# Changing a nanobody's contacts with an Hpt domain

The target was an Hpt domain-containing protein from Defluviimonas: MSDERIDKSALKRLIAVIGGAFEDFEELRDDYVSGAPDLVEALRTSGAEADWSAMRIAAHTLKSNARDFGATRLAQLCERLEHQCRDGSVDAPQQKIDEIAAEERASREALISVSANDVTGD

The starting binder was a nanobody (VHH): QVQLVESGGGLVQAGGSLRLSCAASGSTIRVSEMGWYRQAPGKERELVAAIQIFSGDIYYADSVKGRFTISRDNAKNTVYLQMNSLKPEDTAVYYCAAFDLKGTKYYWGQGTQVTVSS

The predicted pose of the binder on its target:
Amino acid sequence: MSDERIDKSALKRLIAVIGGAFEDFEELRDDYVSGAPDLVEALRTSGAEADWSAMRIAAHTLKSNARDFGATRLAQLCERLEHQCRDGSVDAPQQKIDEIAAEERASREALISVSANDVTGD
Amino acid sequence: QVQLVESGGGLVQAGGSLRLSCAASGSTIRVSEMGWYRQAPGKERELVAAIQIFSGDIYYADSVKGRFTISRDNAKNTVYLQMNSLKPEDTAVYYCAAFDLKGTKYYWGQGTQVTVSS
């Protein structure tokens, strides 16, 4: 397993739901990859403003999208942040956002490397 | 562009039920989530329930678990919120929301008022 950062079974499920075509998956993946850094930036902006409501929405959104694309660790980090936002207090938000940003970059690079062979057959 | 049309709000006594619906139209192929937010006067908008379009996974806020059910009619691109055992604290404007992966953007309905009297 050259890259365990991405859950390939989640990708196979996504491809099956959209009709089985790798080209269609590539379009969805490219949309996710293009937008995920913007969601990380929304976390940074909301953290700088101590706007936990906005942070919760951005964390929820990135969590959900990351799960769809098999980025399980990224989704877990976002879920923990989302929970703290719900409690109304986020300890060390910059440190948590830096961890999310690093995992977003790593998972994005792994996603770009996914081939048809990885997710439609062997 | 995604257009959202809500219906089903109204006035109901505590303990009662309402069913909200939201029909999505336009360019919906990149929509990854549909759901419901609510906003009471003087409060922040909060997520109530959501369904992930690709996985079918469902989220509920803790305050509505066991009382509210979100469901989807794929053939009509319509999402429903069945609200049972309503409480006065559920009083709010309820907004349908759709998240579009293309452009990393939420689309919102105009909102429908739900008022729960004691």

Residues are numbered sequentially along each chain, not by an antibody scheme. All structures and binding effects described here were computed, not measured.

The site was mostly helical. The binder's CDR1 loop met target E27, D31, H60 and N65, while CDR2 reached a hydrophobic patch formed by target L14, I18 and L28. CDR3 lay across target G35, L39, I57, T61 and F69. Each variant was built on the template, meaning the best design so far, and compared with it.

## 1. F99R/Y106P

With F99R/Y106P in place, predicted binding fell sharply. In CDR3, R99 kept the contact with target T61, added a hydrogen bond to it and reached target H60. P106, however, lost the tyrosine's hydrogen bond to target T61 and most of its packing against I57. Losing two aromatic rings may have outweighed the gains.

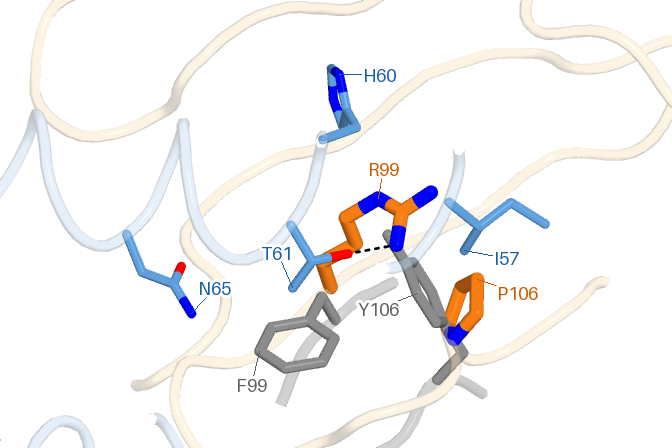
F99R/Y106P, with old side chains in gray, new ones in orange and target I57, H60, T61 and N65 in blue. Here and below, any dashes link polar atoms that lie close in one sampled model; a bond that most other predictions lack is treated as absent in the text.

## 2. S32Y/F99W

The takeaway for S32Y/F99W: modelled binding deteriorated greatly. Binder S32 had hydrogen-bonded to target N65, and F99 had rested on target T61. Both replacements were bulkier and may have crowded the interface, but the variant could not be placed reliably on the target.

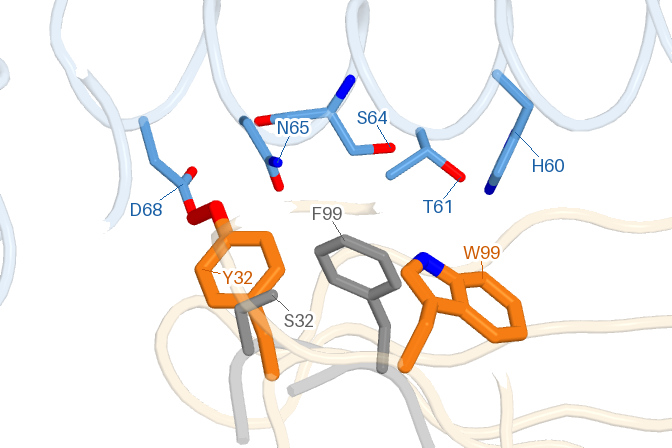
S32Y/F99W beside target H60, T61, S64, N65 and D68.

## 3. F54L/S55K

In this model, F54L/S55K appeared to leave the nanobody far worse at binding. In CDR2, F54 had nestled against target L14, I18, L28 and D68, while S55 grazed target R13 and D68. No dependable pose emerged. Leucine may have underfilled the patch, and lysine may have been repelled by target R13.

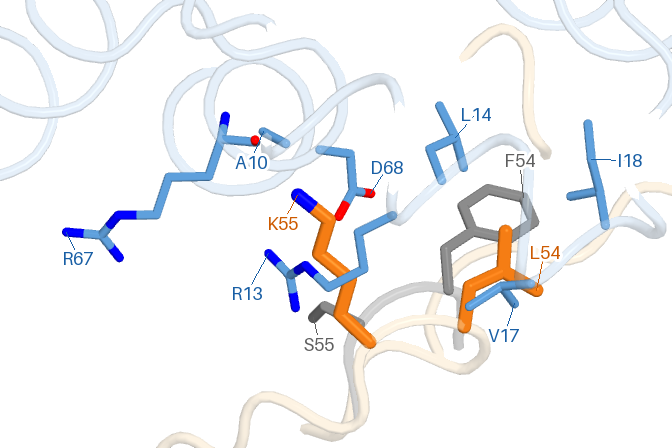
F54L/S55K, laid onto the template's pose, near target R13, L14, I18 and D68.

## 4. E33S/S55Y

Predicted binding after E33S/S55Y: reduced. Binder Y55 packed against target R13, L14 and D68 and hydrogen-bonded to the backbone of A10 and D68. Shortening binder E33, though, removed its hydrogen bond to target H60, a loss that may have cost more than the tyrosine supplied.

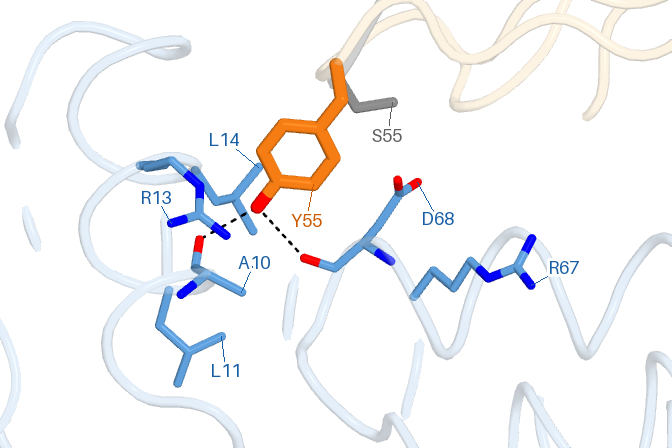
S55Y among target A10, R13, L14 and D68.

## 5. F99L/T104N

With F99L/T104N in place, computed binding dropped steeply. Binder L99 still touched target T61. Where T104 had leaned on target G35 and L39, N104 hydrogen-bonded to the G35 backbone and to target N65. These contacts did not explain the drop.

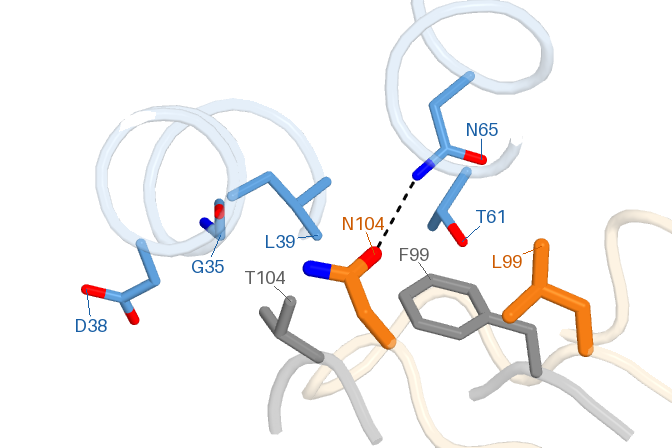
F99L/T104N near target G35, L39, T61 and N65.

## 6. Y59F/F99M

The takeaway for Y59F/F99M: expected binding deteriorated severely. Binder Y59 and F99 had lain against target H60 and T61, respectively. Removing a hydroxyl from one and a ring from the other was chemically modest, yet it left the binder's placement uncertain.

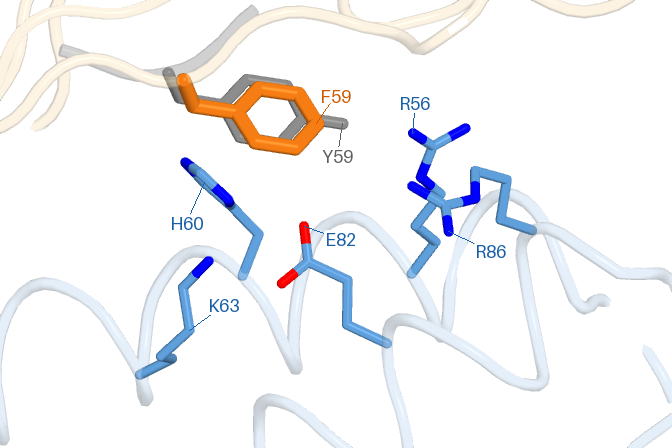
Y59F with target R56, H60, K63, E82 and R86.

## 7. R30D/F54N

In this model, R30D/F54N appeared to make a much poorer binder. R30 had formed salt bridges with target E27 and D31, which aspartate would tend to repel. Polar asparagine also seemed ill suited to the hydrophobic patch under binder F54. Without a trustworthy pose, both explanations remained inferences.

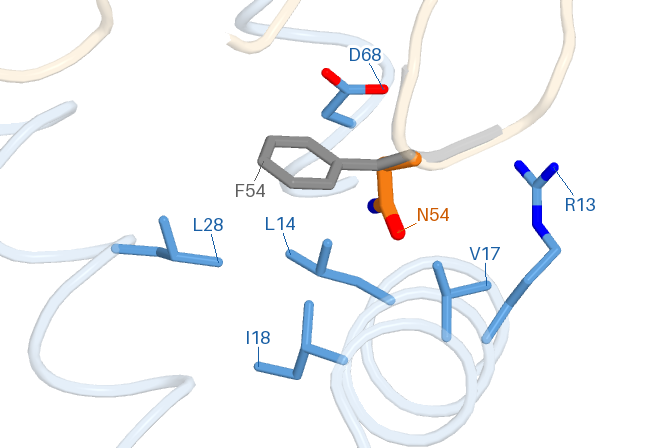
F54N, overlaid on the template's pose, near target L14, I18, L28 and D68.

## 8. E33P/K102P

Modelled binding after E33P/K102P: greatly reduced. Binder E33 had hydrogen-bonded to target H60, whereas K102 only brushed target D31. Proline could not supply that bond and may have distorted either loop, although the new geometry was unresolved.

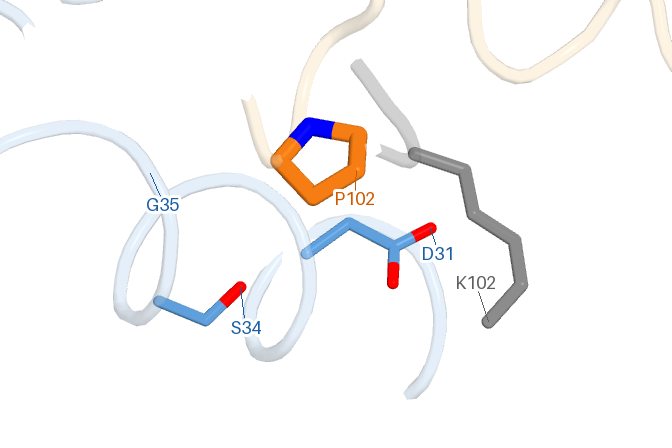
K102P beside target D31, S34 and G35.

## 9. Y59R/Y106R

With Y59R/Y106R in place, predicted binding fell a long way. The binder's two tyrosines had covered target H60 and I57, with Y106 also bonding to target T61. Flexible, charged arginines may have been poor substitutes for flat rings, but no reliable arrangement was found.

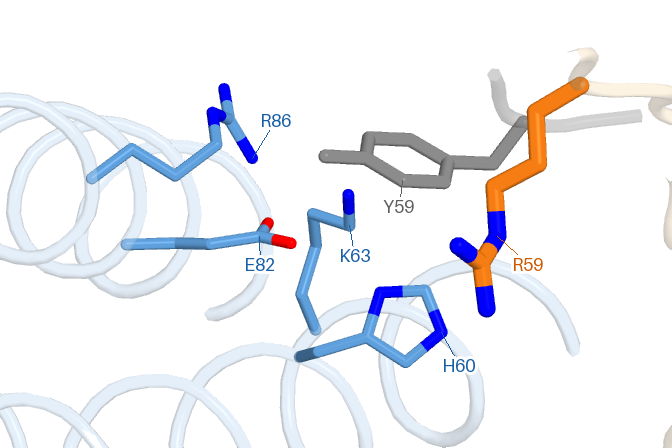
Y59R near target H60, K63, E82 and R86.

## 10. Q52E/L101R

The takeaway for Q52E/L101R: computed binding deteriorated badly. Binder Q52 had touched target S64, and L101 had sat against target F69. Both changes added charge, which was probably costly to bury, especially beside phenylalanine. The pose was too uncertain to show new contacts.

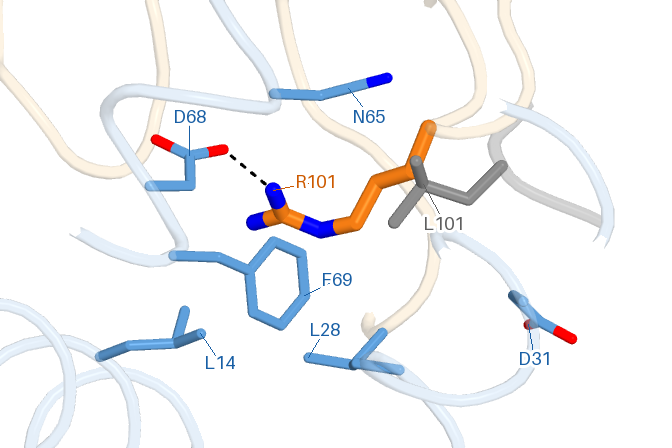
L101R among target L14, L28, D31 and F69.

## 11. S32Y/T104F

In this model, S32Y/T104F appeared to weaken binding greatly. Binder S32 had bonded to target N65, and T104 had fitted against target G35 and L39. Large rings may have lacked room at these positions, though no convincing pose was available to check.

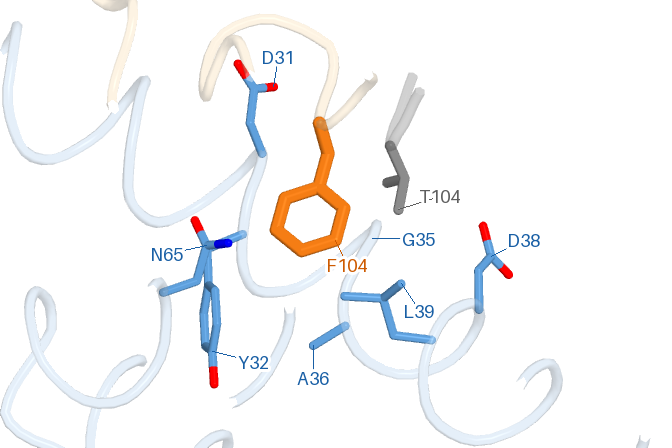
T104F near target Y32, G35, L39 and N65.

## 12. Y59R/F99L

Expected binding after Y59R/F99L: sharply reduced. The binder lost the rings that had met target H60 and T61, and its placement became unreliable. Either loss could have been responsible. The starting design was still the template.

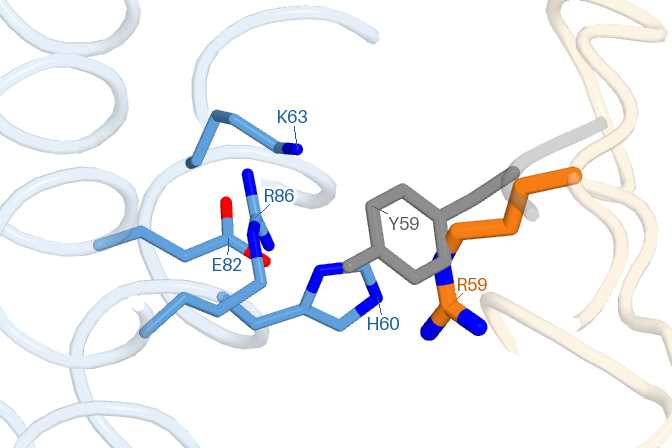
Y59R alongside target H60, K63, E82 and R86.

## 13. I29F/T104N

With I29F/T104N in place, predicted binding rose, and this variant became the template. In CDR1, I29 had scarcely reached target L28, whereas F29 packed against both L28 and target D24. Binder N104 gave up contact with target L39 but hydrogen-bonded to the backbone of target G35, where the lack of a side chain may have eased access.

Either change could have helped. Since T104N had also appeared in variant 5, this result suggested that F99L had been the liability there.

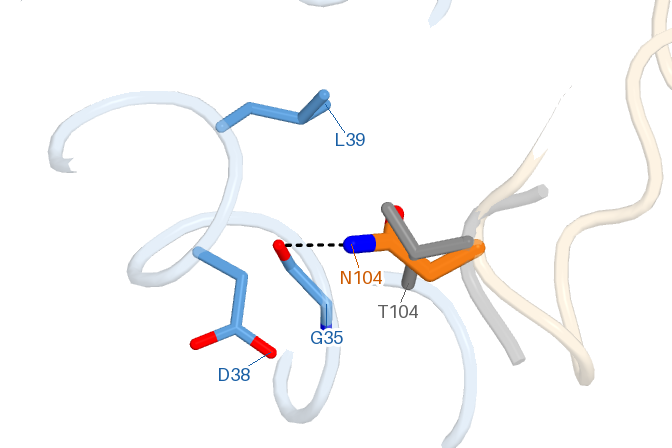
T104N beside target G35, D38 and L39.

## 14. F54L/Y59R

The takeaway for F54L/Y59R: modelled binding deteriorated steeply. Binder L54 kept target L14 and D68 but no longer reached I18 or L28. Binder Y59 had only grazed target R86 in this template, and R59 put a positive charge near target K63. Binder L47 also lost target H60. Thinner packing and repulsion plausibly both contributed.

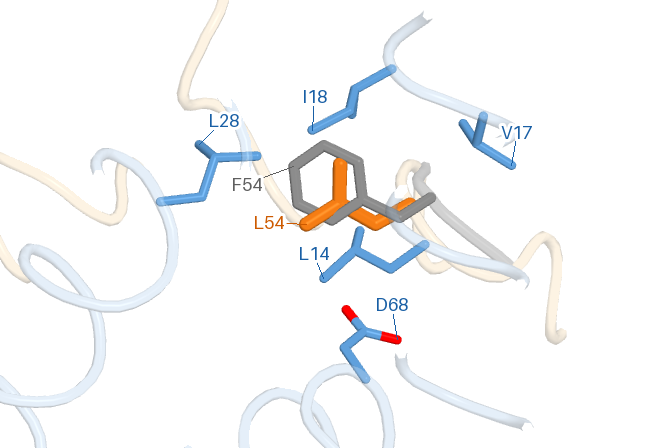
F54L with target L14, V17, I18, L28 and D68.

## 15. F29D/K102R

In this model, F29D/K102R appeared to leave the nanobody better at binding, and both changes joined N104 in the template. Binder D29 lost the ring's contacts with target D24 and L28, and R102 touched target D31 less than K102 had. These local losses did not explain the gain, but they showed that the ring at position 29 was dispensable.

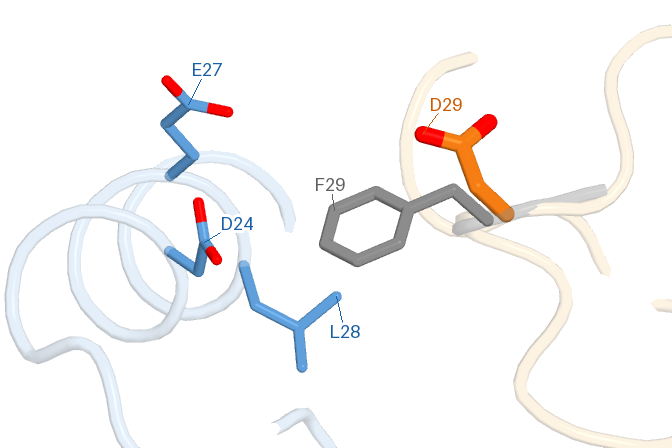
F29D near target D24, E27 and L28.

## 16. V31I/N104T

Predicted binding after V31I/N104T: reduced. Binder position 31 made no consistent target contact before or after. T104 regained target L39 but lost the hydrogen bond to target G35. Farther away, binder Y59 lost a hydrogen bond to target R56, and binder D62 a salt bridge with target R86. The result pointed toward asparagine at 104, although V31I could have acted indirectly.

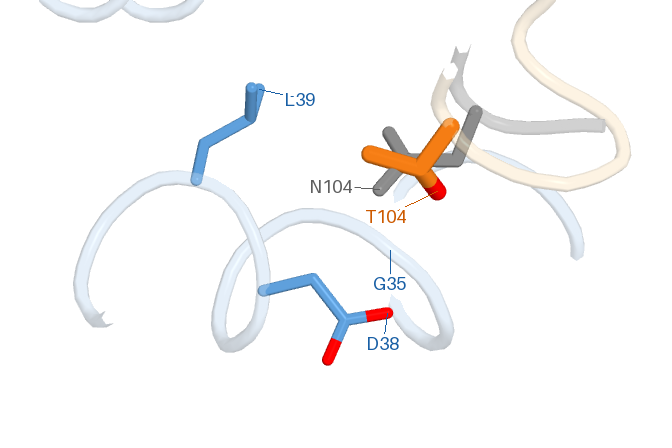
N104T beside target G35, D38 and L39.

## 17. F99Y/N104T

With F99Y/N104T in place, computed binding fell sharply. Binder Y99 reached target L39 and N65 as well as T61, while T104 hydrogen-bonded to target D38 instead of the G35 backbone. The fall exceeded that of variant 16, which shared N104T, hinting that the extra hydroxyl at 99 was poorly accommodated.

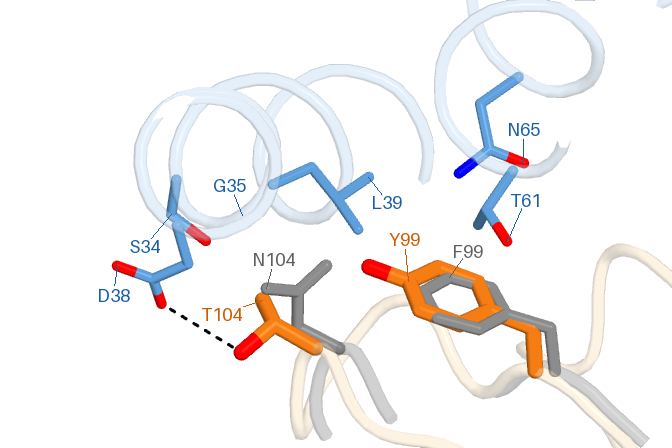
F99Y/N104T among target G35, D38, L39, T61 and N65.

## The final design and what the target wants

Variant 15, carrying I29D/K102R/T104N relative to the start, was the best design overall: QVQLVESGGGLVQAGGSLRLSCAASGSTDRVSEMGWYRQAPGKERELVAAIQIFSGDIYYADSVKGRFTISRDNAKNTVYLQMNSLKPEDTAVYYCAAFDLRGNKYYWGQGTQVTVSS

It was predicted to bind better than the starting nanobody, and its interface was modelled with confidence.

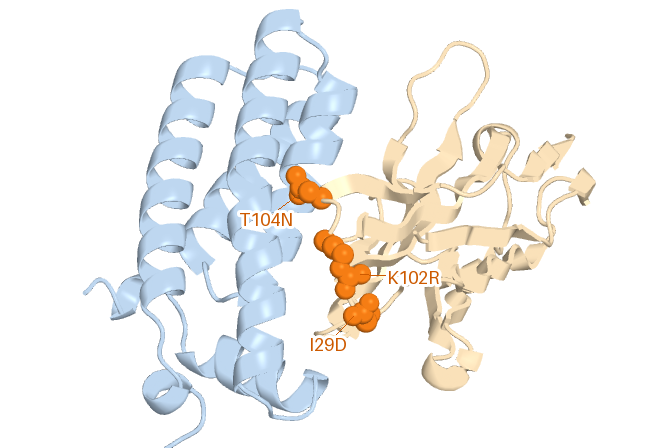
The final complex, with the target in pale blue, the binder in pale orange and the side chains of I29D/K102R/T104N as orange spheres.

The predictions favored keeping the binder's hydrophobic and aromatic contacts: F54 on target L14, I18 and L28; L101 on target L28, Y32 and F69; F99 on target T61; and Y106 on target I57. Every variant that replaced one of these fared far worse, though each carried a second change, so no single residue's contribution was isolated.

Around that core, they favored well-matched polar side chains. Positive R30 faced target E27 and D31, small S32 bonded to target N65, and E33 and Q52 engaged target H60 and S64. Binder Y59 offered a ring to target H60 and a hydrogen bond to R56, while N104 reached the target backbone at G35. Binder positions 29 and 102 had room for variation.

The predictions argued against smaller side chains at binder position 54, anything tried in place of phenylalanine at 99, large rings at 32 or 104, prolines in the contact loops, and new charges on hydrophobic surfaces or beside like charges. Extra contacts alone were a poor guide to better predicted binding.